# Side-chain substitutions in a minibinder against a transcription-repair-coupling factor domain

The binder covers a surface of short helices, strands and loops, where nonpolar side chains lie alongside charged ones. This surface belongs to a transcription-repair-coupling factor C-terminal domain-containing protein from Gammaproteobacteria. Both the structures and the binding outcomes drawn from them are computed, not measured.

Target sequence: MNLHVQELIPDDYLPDVHMRLILYKRIANADTFDALDDLKAEVIDRFGALPEAARSLFRSTEIRLASEALGIARIDVGPASGRLDFDADTPVHPLTVVGLVQGEADVYRLEDATTLRFSSATLAEPEARFEFVEGLLERLAPPVPAPVPASVAATA

Starting binder sequence: SKALEERLERKRKRREALKAILFEIFKAIPAEALKFQDAKESKDGNFDAKRAAFNAFLAEQVAIYDYYQQRLYKVRADEELTRERMRAQQ

The predicted pose of the binder on its target:
Amino acid sequence: MNLHVQELIPDDYLPDVHMRLILYKRIANADTFDALDDLKAEVIDRFGALPEAARSLFRSTEIRLASEALGIARIDVGPASGRLDFDADTPVHPLTVVGLVQGEADVYRLEDATTLRFSSATLAEPEARFEFVEGLLERLAPPVPAPVPASVAATA
Amino acid sequence: SKALEERLERKRKRREALKAILFEIFKAIPAEALKFQDAKESKDGNFDAKRAAFNAFLAEQVAIYDYYQQRLYKVRADEELTRERMRAQQ
């Protein structure tokens, strides 16, 4: 996964190189949003408000977790265009993909049955690139069926 | 508990089979959309018939996709219930 943004934690925020390397490893190994949120809270408590590069690193990691939940095997988004590759486990509804390509043909196109390509001038700016990708992942999320509460699951 | 383990393995195999079917349908719908998009550039009088045929294909395949998704959801729910029963027997 690559969004082509600055994600290096600055020396003036965390001067100890060994601690920065441990932090990068912990972020990369975060498997749930809750684990990532706990780690973010720990970092803020120990070192202070996140600088922009650290905010981008956490934001990119949230995008990674969301893309994995959507069965996206690859995401690569540069300043002009990007791509998503779906894997066999994708829960994304195929009508959603067709709807993007048919409704916004100037932005989205299919390269093949499992590759969605997109282009937009807004991708040039890193903040807008993040917003574009986050919005796209939200649109690709399948309709959430009414959640099965723990009490209902126990009676089923 | 051996019966519960065998039930869980049968459900796992069924889940994998359903996921394979869902992926084949997932691929078929965008693939047909690509063919229709290419044909849309034709300006003969056949375009309305091709649009109607594509819309009928889409409606049928989406209904089949949704059917298999519901079956997958039921298999996953039964797997979880089976695991709960196995834990309760410990």

The 90-residue binder meets the target with two helices. Each variant is compared with the working design, meaning the best so far, which is initially the starting sequence.

1. Phe26Tyr adds a hydroxyl to a ring in the binder's first helix that rests against target Phe86, Thr90, Val92 and Pro94. Should it be adopted, the target is predicted to be held more weakly. No reliable bound arrangement emerges, possibly because this largely nonpolar site accommodates a hydroxyl poorly. Phe26 stays.

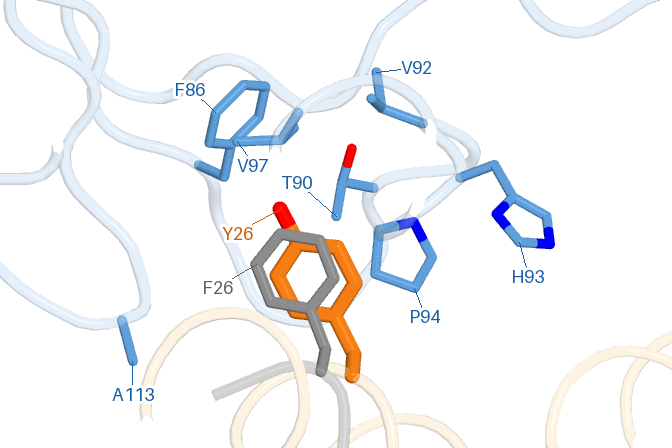
Phe26Tyr, with the old side chain gray, the new one orange and target residues blue, including Phe86, Thr90, Val92 and Pro94. In every panel, a dashed line is a polar contact in that particular model; the text follows the consensus of the predictions, so the two can differ.

2. Lys27Gln removes the charge from a first-helix residue touching target Ala113 and Thr114. Predicted affinity turns out about the same. Glutamine keeps only the Thr114 contact, while binder Glu41 gains a salt bridge to target Arg109. The lysine's charge seems dispensable, but the working design is unchanged.

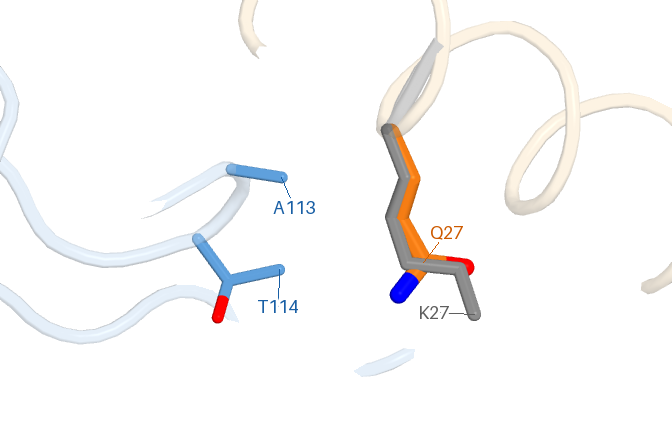
Lys27Gln beside target Ala113 and Thr114.

3. Phe23Pro replaces a first-helix ring lying against target loop residues Asp87, Ala88 and Thr114. The short version: binding is expected to be worse. The variant cannot be placed on the target with confidence. Proline offers less packing surface and lacks the backbone hydrogen-bond donor a helix uses, and either could matter. Phe23 is kept.

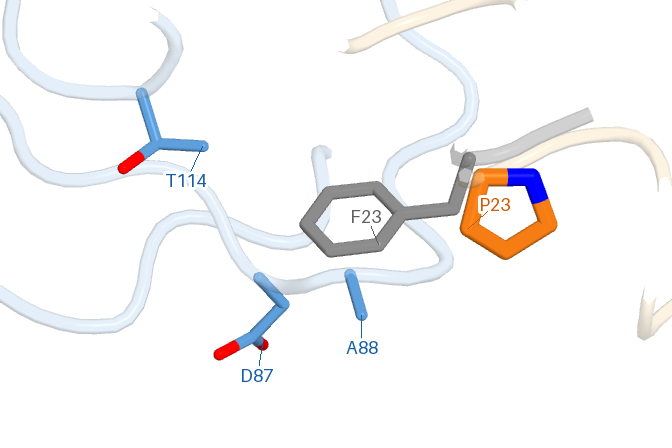
Phe23Pro near target Asp87, Ala88 and Thr114.

4. Lys74Ile puts a branched hydrocarbon in the second helix, where lysine makes no lasting target contact. With this substitution, the target is predicted to be held far more tightly. Isoleucine settles against target Val152, and binder Gln37 gains contact with target Arg109. A nonpolar side chain probably suits the valine better than a flexible, charged one. This variant becomes the working design.

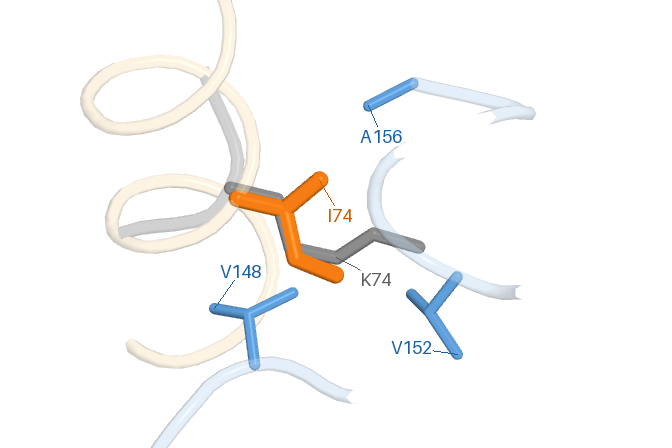
Lys74Ile with target Val148, Val152 and Ala156, the old binder superimposed on the new pose.

5. Tyr65Leu replaces a second-helix tyrosine that contacts target His93 and Pro94 and hydrogen-bonds to the backbone of target Val92. Modelled affinity turns out lower. Leucine retains the packing partners but cannot make that bond, a likely source of the loss. Binder Asp66 also loses its hydrogen bond to His93, and binder Phe26 its contact with target Val97. Tyr65 remains.

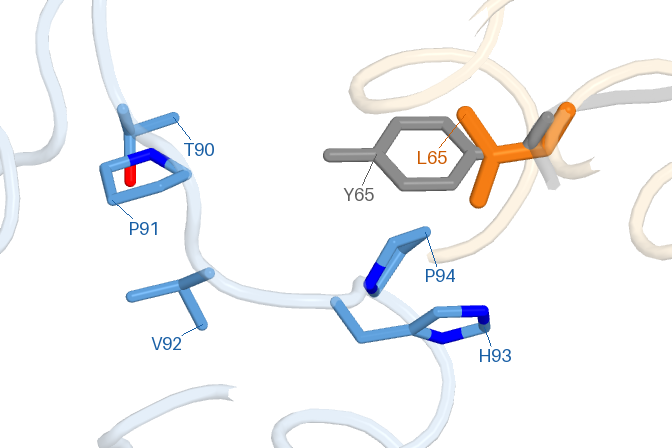
Tyr65Leu beside target Val92, His93 and Pro94.

6. Gln37Asn shortens a first-helix side chain that leans on target Arg109 and Leu110 and hydrogen-bonds to the latter's backbone. In short, the prediction is far worse binding. No dependable pose is found. Asparagine carries the same amide on a chain one carbon shorter, suggesting that reaching the target strand takes glutamine's length. Gln37 is retained.

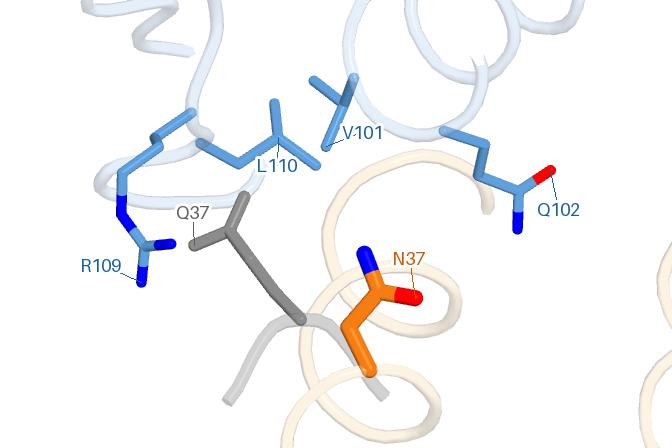
Gln37Asn laid onto the earlier design's pose, with target Val101, Gln102, Arg109 and Leu110.

7. Asp38Lys reverses the charge of a first-helix residue that forms a salt bridge with target Arg109. Should it be adopted, a weaker hold on the target is expected. Lysine finds no stable partner, and binder Gln37 stops packing against Arg109. Trading attraction to the arginine for repulsion is the likely cause. Asp38 stays.

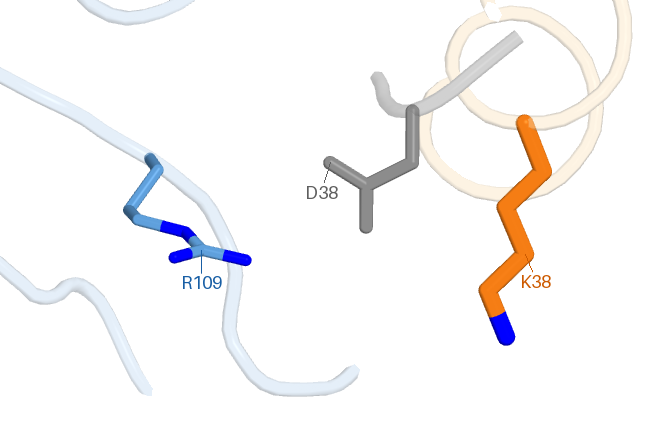
Asp38Lys with target Arg109.

8. Tyr65His puts a smaller, polar ring in place of the tyrosine that touches target His93 and Pro94 and bonds to the Val92 backbone. Computed affinity turns out lower. Histidine, like leucine, keeps the packing without the bond, and binder Tyr73 loses contact with target Val148. Both results suggest that tyrosine's size and hydroxyl suit this spot, and it is kept.

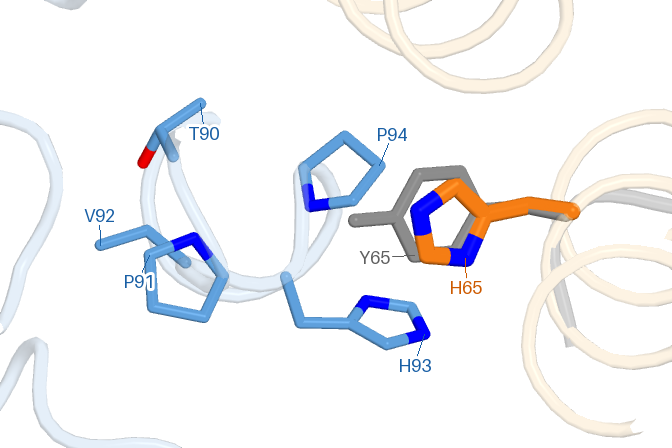
Tyr65His beside target Val92, His93 and Pro94.

9. Ala31Ser adds a hydroxyl to a first-helix residue that only grazes target Ala113. The short version: worse predicted binding. Serine grazes the same residue, so local contacts do not explain the result. Elsewhere, binder Phe26 and Gln37 lose their packing against target Val97 and Arg109, respectively, perhaps because serine supports a helix less well. Ala31 remains.

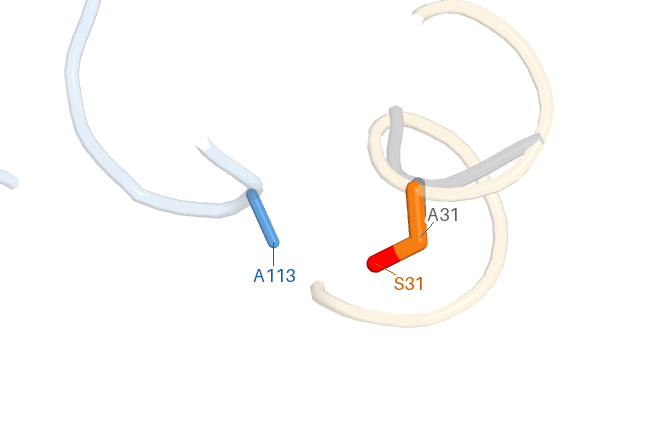
Ala31Ser next to target Ala113.

10. Pro30Leu replaces a proline within the first helix that contacts target Leu110 and Ala113. Should it be adopted, the target is expected to be held far more tightly. Leucine keeps both partners and adds target Pro94 and Val97. Binder Phe54 now meets target Val98 in place of binder Ala33, while binder Phe26 leaves Val97. Fuller nonpolar packing and a more regular helix may both contribute. The substitution joins Lys74Ile in the working design.

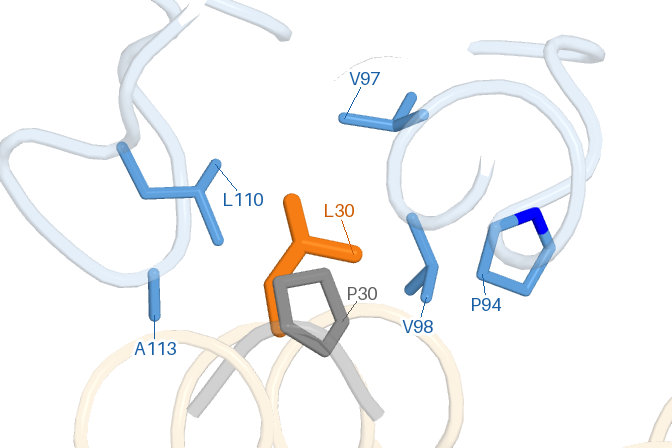
Pro30Leu among target Pro94, Val97, Val98, Leu110 and Ala113.

11. Lys11Leu changes a first-helix residue that just brushes target Ala156. Predicted affinity turns out essentially unchanged. Leucine makes no persistent target contact, although binder Ala77 picks up target Val148. The position seems peripheral in this setting, and the working design stays as it is.

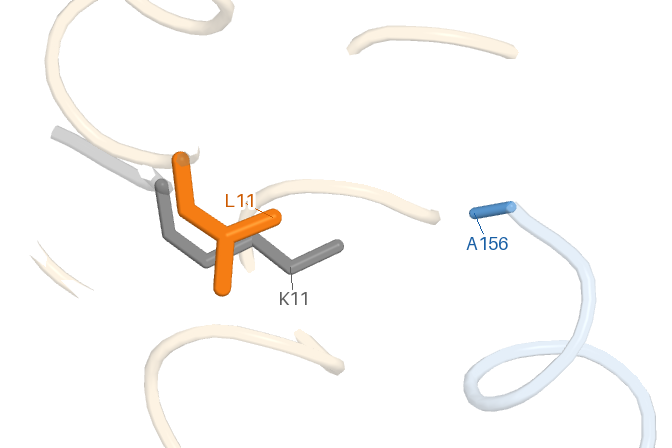
Lys11Leu with target Ala156.

12. Phe54Pro removes the second-helix ring resting on target Val98. In brief, binding is predicted to be worse. Proline has no steady partner. Binder Ala33 regains Val98, but binder Leu58 and Val62 part from target Leu95 and His93, respectively. Those losses suggest a disturbed helix as well as a missing ring. Phe54 is kept.

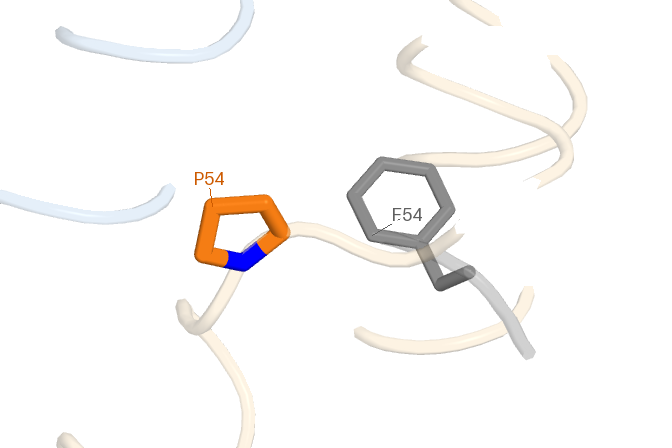
Phe54Pro, with the old binder superimposed on the new pose and no target residue near enough to draw.

13. Lys11Leu + Arg14Lys + Asp78Gly alters both helices. Binder Lys11 skims target Ala156, while binder Arg14 and Asp78 have no lasting target contacts. With all three adopted, the target is predicted to be held more tightly. Leu11 now packs against Ala156, Lys14 hydrogen-bonds to its backbone, and Gly78 lightly touches target Ala153 and Ala156. Binder Ala77 gains target Val148, and binder Leu81 gains target Ala153 and Ala154. The target's alanine-rich end may fit more closely, but no single substitution can be credited, and Lys11Leu alone makes little difference. All three enter the working design.

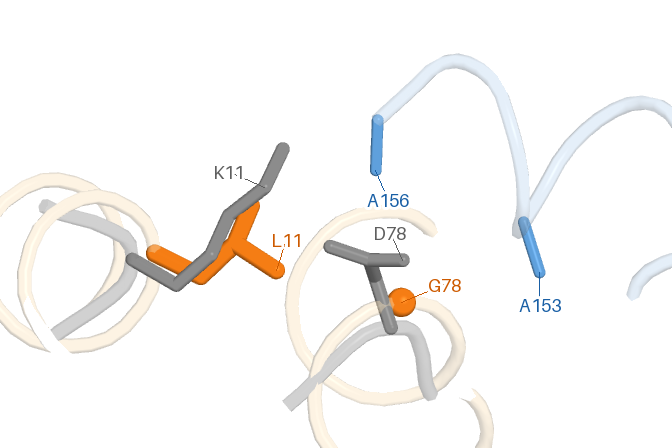
Lys11Leu and Asp78Gly with target Ala153 and Ala156.

14. Lys14Glu + Phe26Tyr + Lys27Gly changes three first-helix residues. Lys14 bonds to the backbone of target Ala156, Phe26 sits against target Phe86, Thr90, Val92 and Pro94, and Lys27 touches target Ala113 and Thr114. Modelled affinity turns out far lower. Glu14 loses the bond, Tyr26 retains only Thr90 and Pro94, and Gly27 scarcely reaches Ala113. Binder Phe23 also loses target Asp87, Thr90 and Thr114. Phe26Tyr is unfavorable alone in the starting design, but the lost donor and a helix-loosening glycine may add to the cost. None is carried forward.

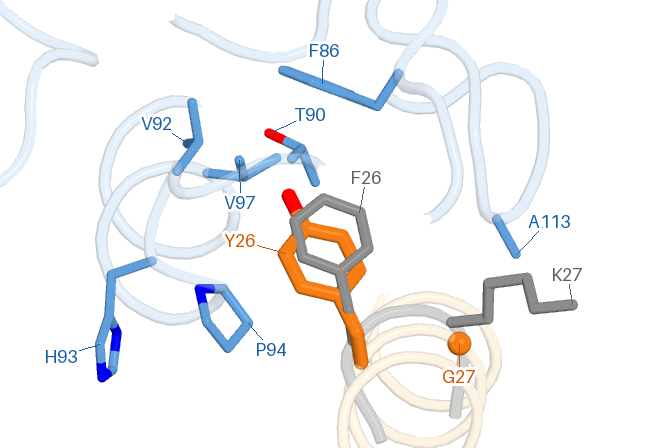
Phe26Tyr and Lys27Gly near target Phe86, Thr90, Val92, Pro94 and Ala113.

15. Arg10Gln + Leu11Ile + Gln69Asn spans both helices. Binder Arg10 has no regular target partner, Leu11 rests on target Ala156, and Gln69 grazes target Pro91 and His93. The short version: no real change in binding is expected. Gln10 and Asn69 make no steady target contact, Ile11 only brushes Ala156, and binder Ile74 loses that same alanine. These edge contacts appear tolerant of modest changes. The working design stands.

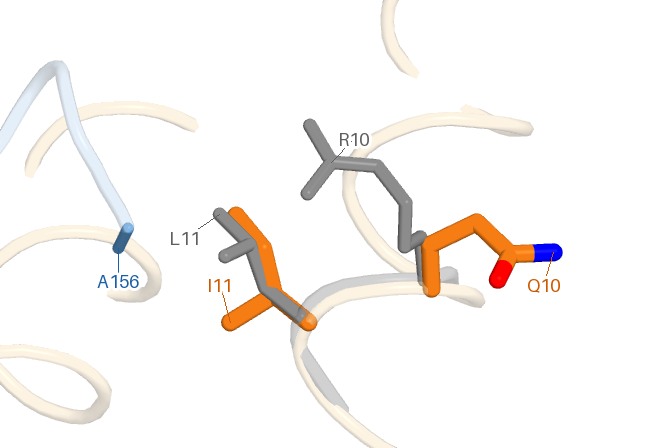
Leu11Ile and Arg10Gln with target Ala156.

The best design overall is variant 13, which carries Lys11Leu + Arg14Lys + Pro30Leu + Lys74Ile + Asp78Gly. Its predicted binding is far better than that of the start, and its interface is modelled with confidence.

Final binder sequence: SKALEERLERLRKKREALKAILFEIFKAILAEALKFQDAKESKDGNFDAKRAAFNAFLAEQVAIYDYYQQRLYIVRAGEELTRERMRAQQ

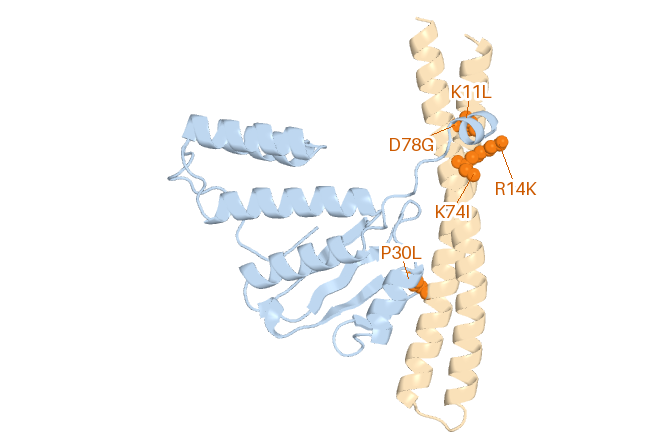
The whole final complex, with the target pale blue, the binder pale orange and side chains that differ from the start shown as orange spheres.

For this target, the predictions favor a nonpolar center: phenylalanine at binder positions 23, 26 and 54 and leucine at 30, covering target Pro94, Val97, Val98, Leu110 and the adjoining loops. They also favor covering the target's C-terminal end, with binder Ile74 against target Val152, and binder Leu11, Lys14 and Gly78 taken as a set.

Among polar residues, they favor glutamine at binder position 37, long enough to reach the backbone of target Leu110, and tyrosine at 65, although its backbone hydrogen bond is absent from the final model. Target Arg109 appears to prefer an acidic neighbor, supplied by binder Asp38 earlier and Glu41 in the final complex. Binder positions 10, 11 and 69 seem more forgiving. The predictions argue against proline at helical positions 23, 30 and 54, an added hydroxyl at 26 or 31, shorter side chains at 37 or 65, and positive charge at 38.